# A minibinder against ferredoxin:thioredoxin reductase

The surface this minibinder covers on ferredoxin:thioredoxin reductase from Oceanispirochaeta takes in one face of a helix, neighbouring cysteine-bearing loops and an acidic C-terminal tail. The 91-residue binder meets it mainly through its second helix and the strand and loop just before it.

Target sequence: MGRKTREDVQLFLEAVSKKQGLILNNDKDHVDSIADGLMEMYNSLGYFNCPCREAWGDRKKDRDIICPCSYCEMDVQEYGQCYCGLFVSEDSQDKELGSIPDRRDDELYP

Starting binder: QKLSEFERLLLFLYFKARARRVVREALRELGIRRVADVRARITDDGFRVTIRVGGHEFEFRSRDARSAYEQLKLFEQVFRRIRREIRRALQ

This is the structural model for those sequences.
Amino acid sequence: MGRKTREDVQLFLEAVSKKQGLILNNDKDHVDSIADGLMEMYNSLGYFNCPCREAWGDRKKDRDIICPCSYCEMDVQEYGQCYCGLFVSEDSQDKELGSIPDRRDDELYP
Amino acid sequence: QKLSEFERLLLFLYFKARARRVVREALRELGIRRVADVRARITDDGFRVTIRVGGHEFEFRSRDARSAYEQLKLFEQVFRRIRREIRRALQ
Repeated sequence: MGRKTREDVQLFLEAVSKKQGLILNNDKDHVDSIADGLMEMYNSLGYFNCPCREAWGDRKKDRDIICPCSYCEMDVQEYGQCYCGLFVSEDSQDKELGSIPDRRDDELYP
Repeated sequence: QKLSEFERLLLFLYFKARARRVVREALRELGIRRVADVRARITDDGFRVTIRVGGHEFEFRSRDARSAYEQLKLFEQVFRRIRREIRRALQ
């Protein structure tokens, strides 16, 4: 199984942003940190699991938290940011990332 | 690329303090006056907490993250699981 580089992750994030109409946070340091986390998750698990959430390590059980997670659009709409702070609303650019509740049901975690 | 030893120590002190508080609050909500034994450790690949109370033993782990932001998010999942498991076992 091929490994992903940081450049591969950047291309992935740009494709997600374009395809789903999600806006990447312009905080470059934060995006770099999350992107490094995505790279590590991919190279460990074989899929881009959310680096801010614990994984089963089973693609089917983790399906809802594979980036972009199933909760991203609702969280951006409701809170101005997704859980990991990778995607934000236009109005939330340049604002400090907040603590938002985790929309994922506790029962879906290991 | 990863958290420094100093950053991991600061996060560990927070993890330990919050884990103890979460346990105390969960027991108080159940009306339990017992003192829990809460032990936190740094491990080679993350953080661990063991909780003994009421004849039960619980163990939770949090893997290392690349930033403090990510690590704090992972810790919150541990704290939610602590509350859940204490309620299930001692309710």

All structures here are computed, and every verdict on binding comes from a prediction of the interface, with nothing measured. Each candidate carries two binder substitutions and is compared with the working design, the best one up to that point.

## Helix 2 and the loop before it

It would seem that S to N at position 67, with R to Q at position 80, leaves predicted affinity far lower. In the starting design, S67 hydrogen-bonds to target S33, and R80 forms salt bridges with target D102 and D106. Glutamine cannot supply that charge, a plausible cost, but the candidate has no reliable pose to inspect.

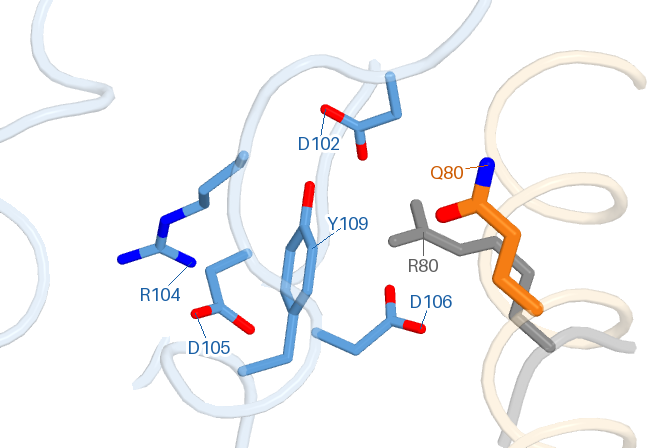
R to Q at position 80 beside target D102, D106 and Y109, with the old side chain gray, the new one orange and target residues blue. Each close-up shows one of several predicted models, with close polar atoms joined by dashes; a bond that most other predictions lack is treated as absent in the text.

The binder bearing E to M at position 70 and I to V at position 86 is predicted to stick better, and becomes the working design. E70 hydrogen-bonds to target S33 and lies against I34 and C52. M70 gives up the bond but adds target P51, and this largely nonpolar patch probably suits methionine better than a carboxylate. Position 86 makes no lasting contact either way, though its contribution cannot be separated.

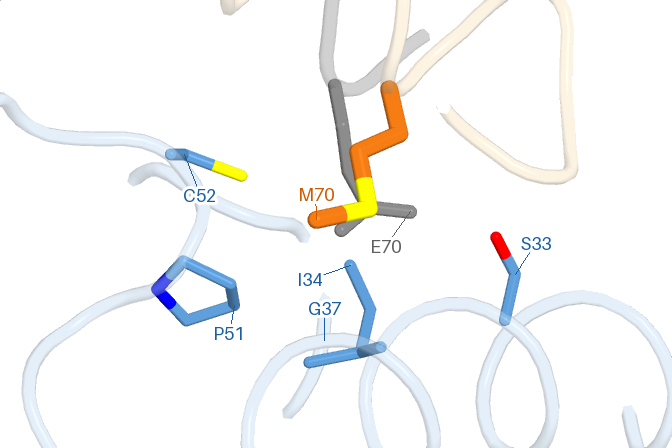
E to M at position 70, with target S33, I34, P51 and C52.

When L to D at position 74 and R to I at position 81 are introduced, predicted binding is greatly weakened. L74 grazes target P51 and C52, while R81 pairs with target E54. No dependable pose emerges, but placing a charge by nonpolar residues and removing a salt bridge could both hurt.

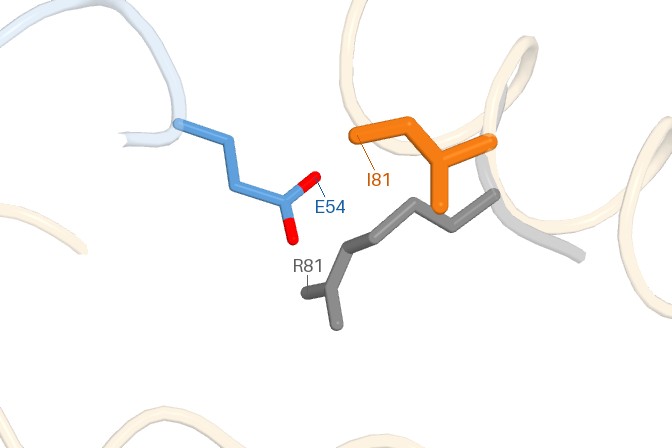
R to I at position 81, overlaid on the working design's pose, with target E54.

The variant with S to A at position 62 and Y to F at position 69 is a better predicted binder, and both substitutions carry forward. Y69 hydrogen-bonds to target Q81 and the G98 backbone. F69 loses those bonds, keeps target H30 and L97, and adds C52 and C84, suggesting that the ring matters more than the hydroxyl. Position 62 stays out of steady contact.

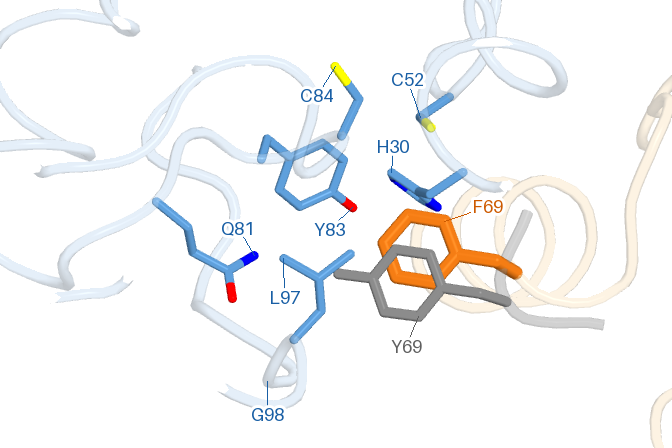
Y to F at position 69, with target H30, C52, Q81, C84 and L97.

Predicted binding is badly impaired by K to I at position 73 with R to E at position 80. K73 lies along target C52 and Y83, which a shorter, branched chain may struggle to reach. Glutamate would put negative charge where R80 pairs with target D102 and D106. Both explanations are tentative, since the pose is uncertain.

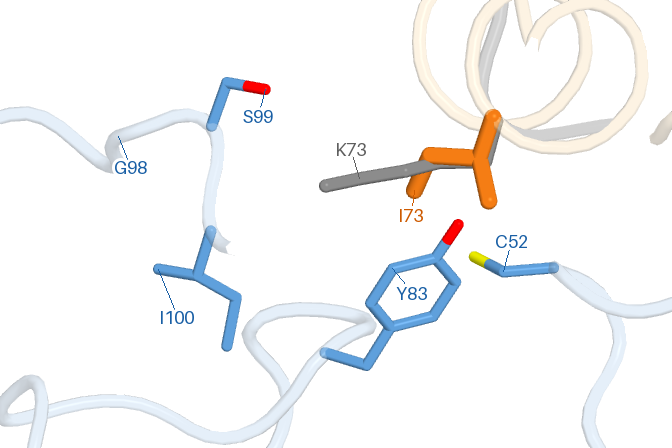
K to I at position 73, overlaid on the working design's pose, with target C52 and Y83.

R to E at position 66, with F to L at position 69, appears to lower predicted affinity. R66 forms salt bridges with target D36 and E40, whereas E66 brings a like charge close to E40. L69 only brushes target H30, losing most of the ring's packing. Either change could account for the drop.

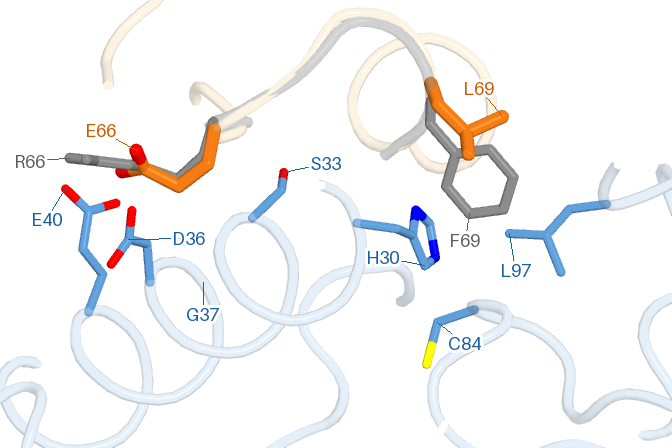
R to E at position 66 and F to L at position 69, with target H30, D36, E40, C84 and L97.

## The periphery and the binder's scaffold

With K to N at position 2 and A to E at position 68, the binder is predicted to stick far better, and this becomes the working design. Neither position holds a steady target contact, before or after. Elsewhere, binder K73 gains a hydrogen bond to the target Y83 backbone, and Q77 gains bonds to target Y83 and D102, while R80 loses its D102 salt bridge. Any effect seems indirect.

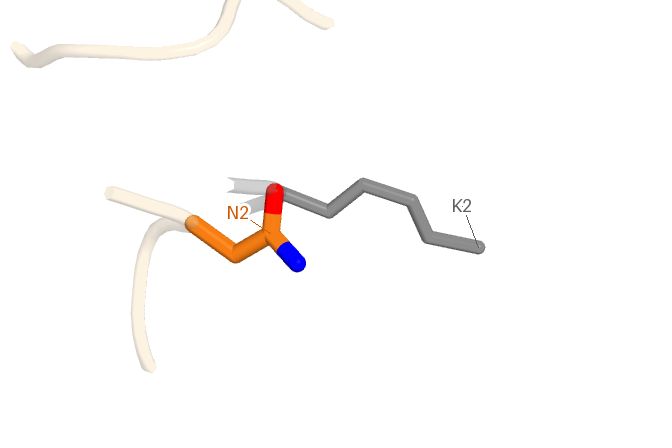
K to N at position 2, with no target residue near enough to draw.

Introducing D to E at position 37 and F to Y at position 47 sharply weakens predicted binding. Both are strand positions without lasting target contact. Binder R63 and L74 lose contacts with target R53, and M70 with C52, but why such conservative substitutions cause this is unclear.

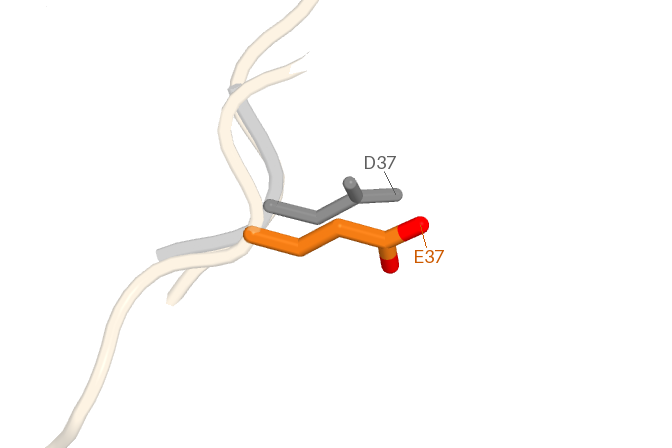
D to E at position 37, with no target residue in range.

## Contacts with the target's helix and central loops

The candidate with V to A at position 22 and R to L at position 66 is a worse predicted binder. L66 still rests against target D36 and E40 but cannot form arginine's salt bridges. As with glutamate earlier, the result fits a preference for positive charge here. Position 22 makes no steady target contact, though shrinking it might affect the fold.

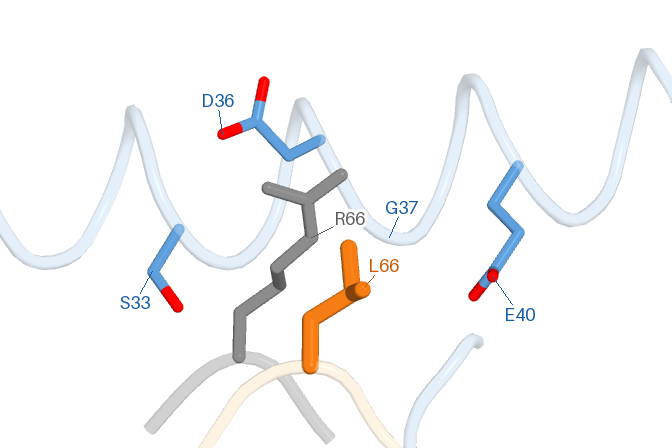
R to L at position 66, with target S33, D36 and E40.

Modelled binding is impaired by R to Q at position 63 with Q to K at position 77. R63 lies against target M41 and hydrogen-bonds to the P51 and R53 backbone, while Q63 merely skims E40. Q77 bonds to target Y83, D102, Y109 and the E54 backbone. K77 trades these for a bond to the P51 backbone, and the whole binder shifts.

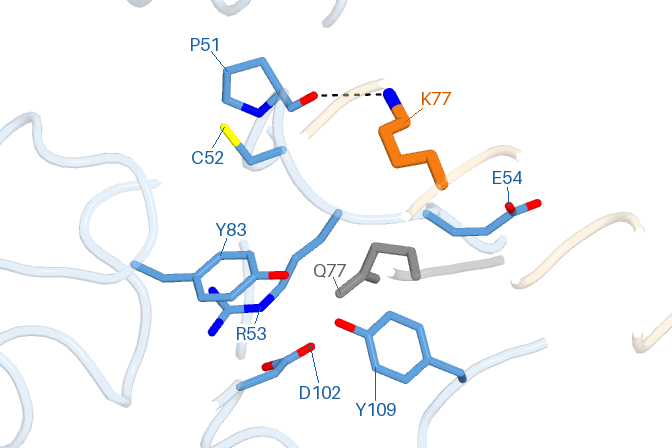
Q to K at position 77, with target P51, E54, Y83, D102 and Y109.

Q to L at position 1, with Q to Y at position 77, seems to leave predicted affinity lower. Q1 hydrogen-bonds to target S33 and the D29 backbone, which leucine's side chain cannot do. Y77 packs against target E54 and Y109 and reaches the P110 backbone, but does not reproduce glutamine's network.

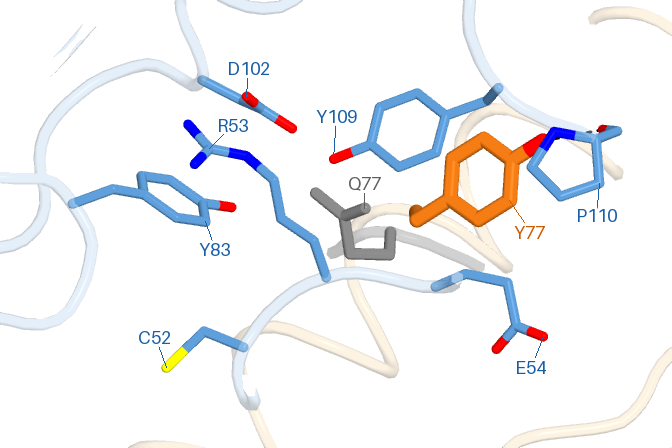
Q to Y at position 77, with target E54, Y83, Y109 and P110.

## The binder's strands and the target's tail

The binder bearing D to E at position 37 and R to E at position 48 is expected to stick far worse. Neither position steadily touches the target, yet binder R80 loses its backbone bonds to target D102 and R104. Both candidates with E37 fare poorly, which casts suspicion on it without isolating it.

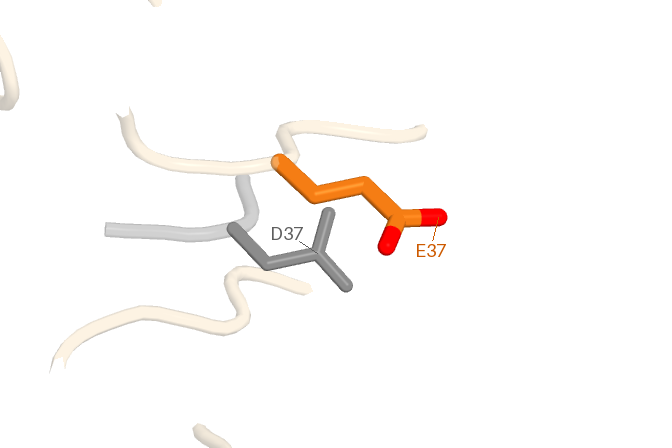
D to E at position 37, with no target residue close enough to show.

When R to K at position 63 and R to H at position 80 are introduced, predicted binding falls steeply. K63 keeps the charge but no steady contact, suggesting that arginine's reach and branched hydrogen-bonding head matter. H80 hydrogen-bonds to target D106, losing the salt bridge and the backbone bonds to D102 and R104. The pose also moves.

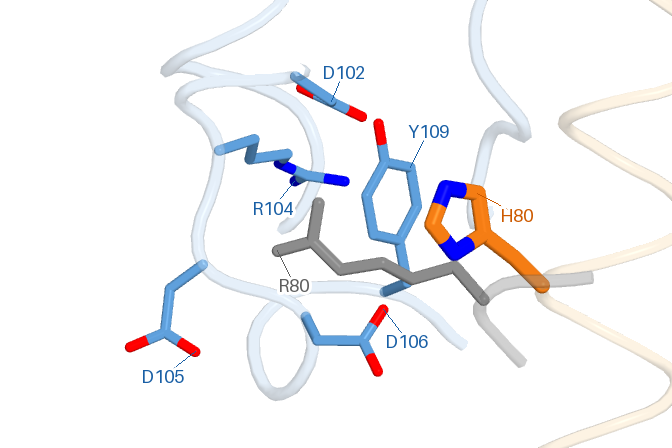
R to H at position 80, with target D102, R104, D106 and Y109.

The variant with Q to D at position 1 and R to E at position 80 is a far worse predicted binder. D1 loses the bonds to target D29 and S33. E80 hardly reaches target D106, as might be expected between two acids, and binder Q77 loses its bonds to target Y83, D102 and Y109.

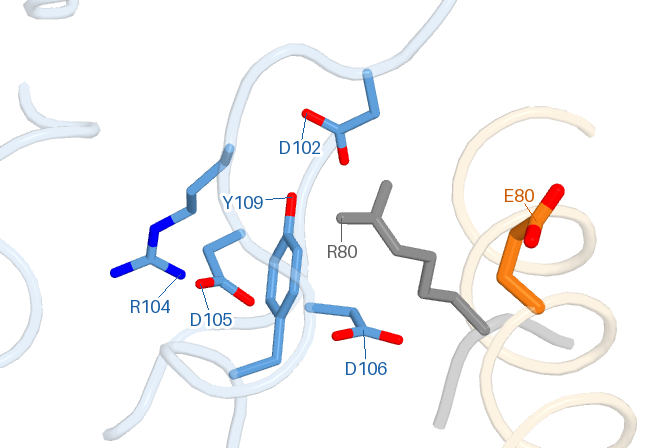
R to E at position 80, with target D102, R104, D106 and Y109.

## The target-facing side of helix 2

Computed binding is severely impaired by L to I at position 74 with Q to R at position 77. L74 packs against target C52 and R53, while I74 only grazes P51 and C52. R77 forms salt bridges with target E54 and D106 but drops glutamine's hydrogen bonds. Added charge pairing is evidently not enough in this combination.

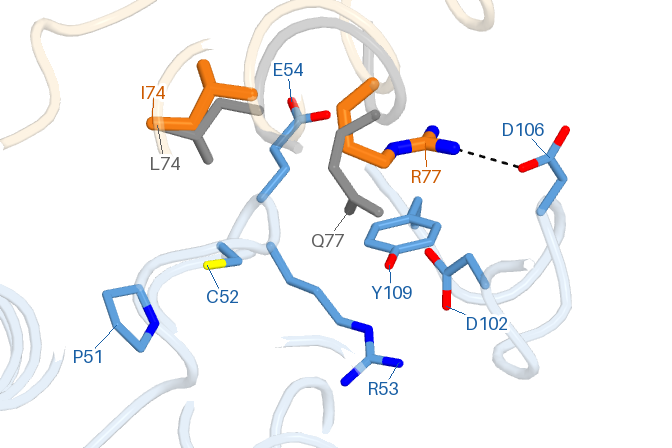
Q to R at position 77 and L to I at position 74, with target C52, R53, E54, D106 and Y109.

E to A at position 68 and M to E at position 70, both returns to the starting sequence, appear to leave predicted affinity far lower. E70 regains its bond to target S33 but loses P51. Position 68 remains out of contact, yet the K73 and Q77 bonds that arrived alongside E68 disappear. This hints at an indirect role for E68, though the two reversions cannot be separated.

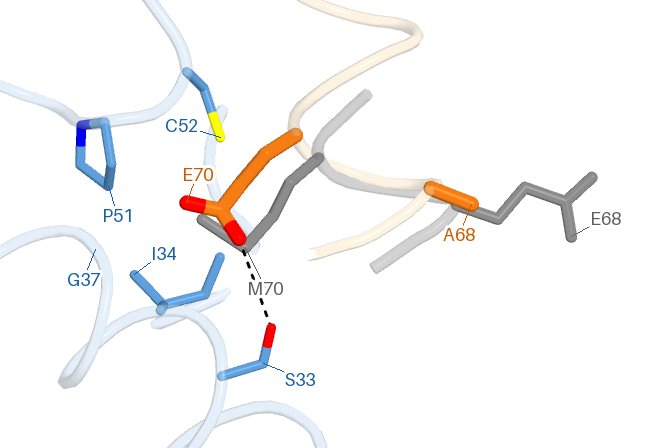
M to E at position 70 and E to A at position 68, with target S33, I34, P51 and C52.

With R to Y at position 61 and R to W at position 84, the binder is predicted to stick far worse. Position 61 has no steady contact in either form. R84 hydrogen-bonds to the backbone of target D106, Y109 and P110, whereas W84 holds no lasting contact. A rigid ring is probably a poor match for these polar backbone groups.

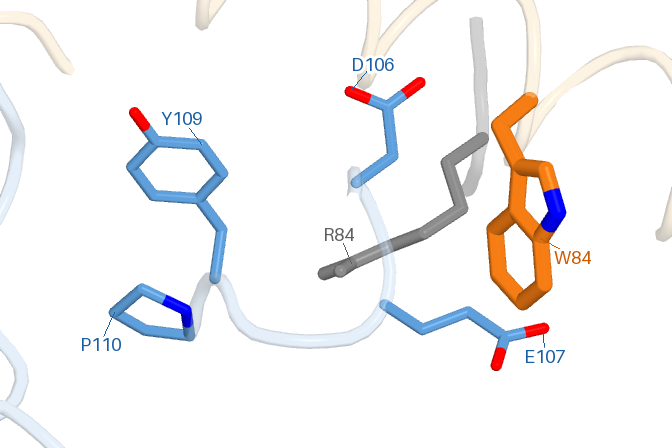
R to W at position 84, with target D106, Y109 and P110.

Introducing F to G at position 69 and Q to N at position 77 greatly weakens predicted binding. Glycine abandons the packing against target H30, C84 and L97, and may also loosen the helix. N77 keeps the bond to the target E54 backbone but, one carbon shorter, misses those to Y83, D102 and Y109.

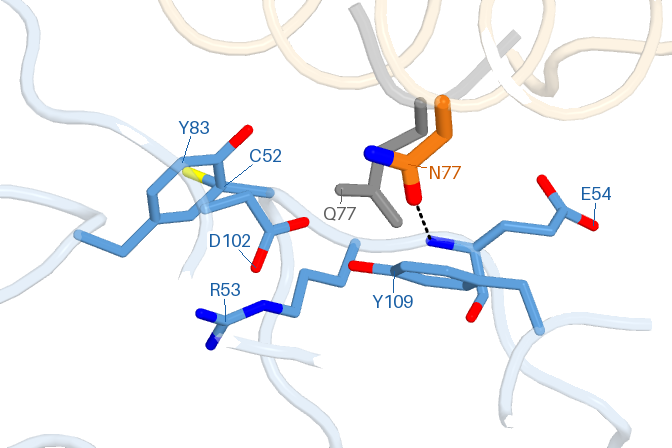
Q to N at position 77, with target E54, Y83, D102 and Y109.

## What the target asks of a binder

The best design overall is the seventh candidate, which has a confidently modelled interface and is predicted to bind far better than the start. It carries N2, A62, E68, F69, M70 and V86.

Its sequence: QNLSEFERLLLFLYFKARARRVVREALRELGIRRVADVRARITDDGFRVTIRVGGHEFEFRARDARSEFMQLKLFEQVFRRIRREVRRALQ

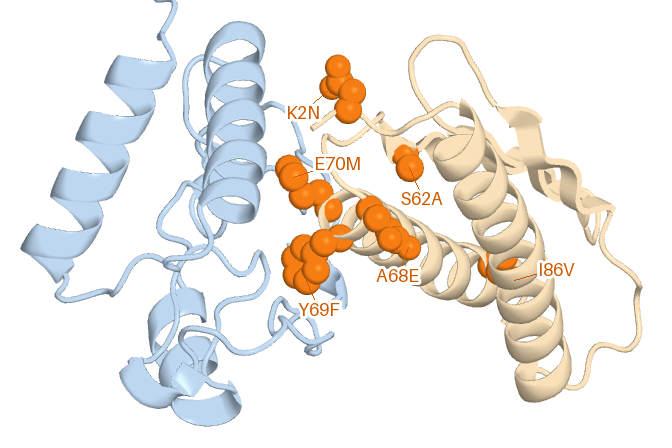
The whole complex, with the target pale blue, the binder pale orange and side chains that differ from the start as orange spheres.

Because the substitutions come in pairs, preferences at single positions are inferences. The predictions favor a nonpolar centre on the binder: F69 against target H30, C84 and L97, M70 against I34, P51 and C52, and L74 against C52 and R53. Beside it, they favor a long K73 along target Y83, and glutamine at position 77, whose length and amide link the central loops to the tail.

Around that centre they favor arginine: R63 for the target's P51 and R53 backbone, R66 for D36 and E40, and R80 and R84 for the tail. Binder R81 and R88 also reach the tail, though R88 is never varied, and Q1 bonds to the target's helix.

The predictions argue against acids at binder positions 66, 70, 74 and 80, smaller side chains at 69, and replacing Q77 with K, R, Y or N. They also favor keeping E68 and D37, since candidates that alter only positions out of contact can still change predicted binding greatly.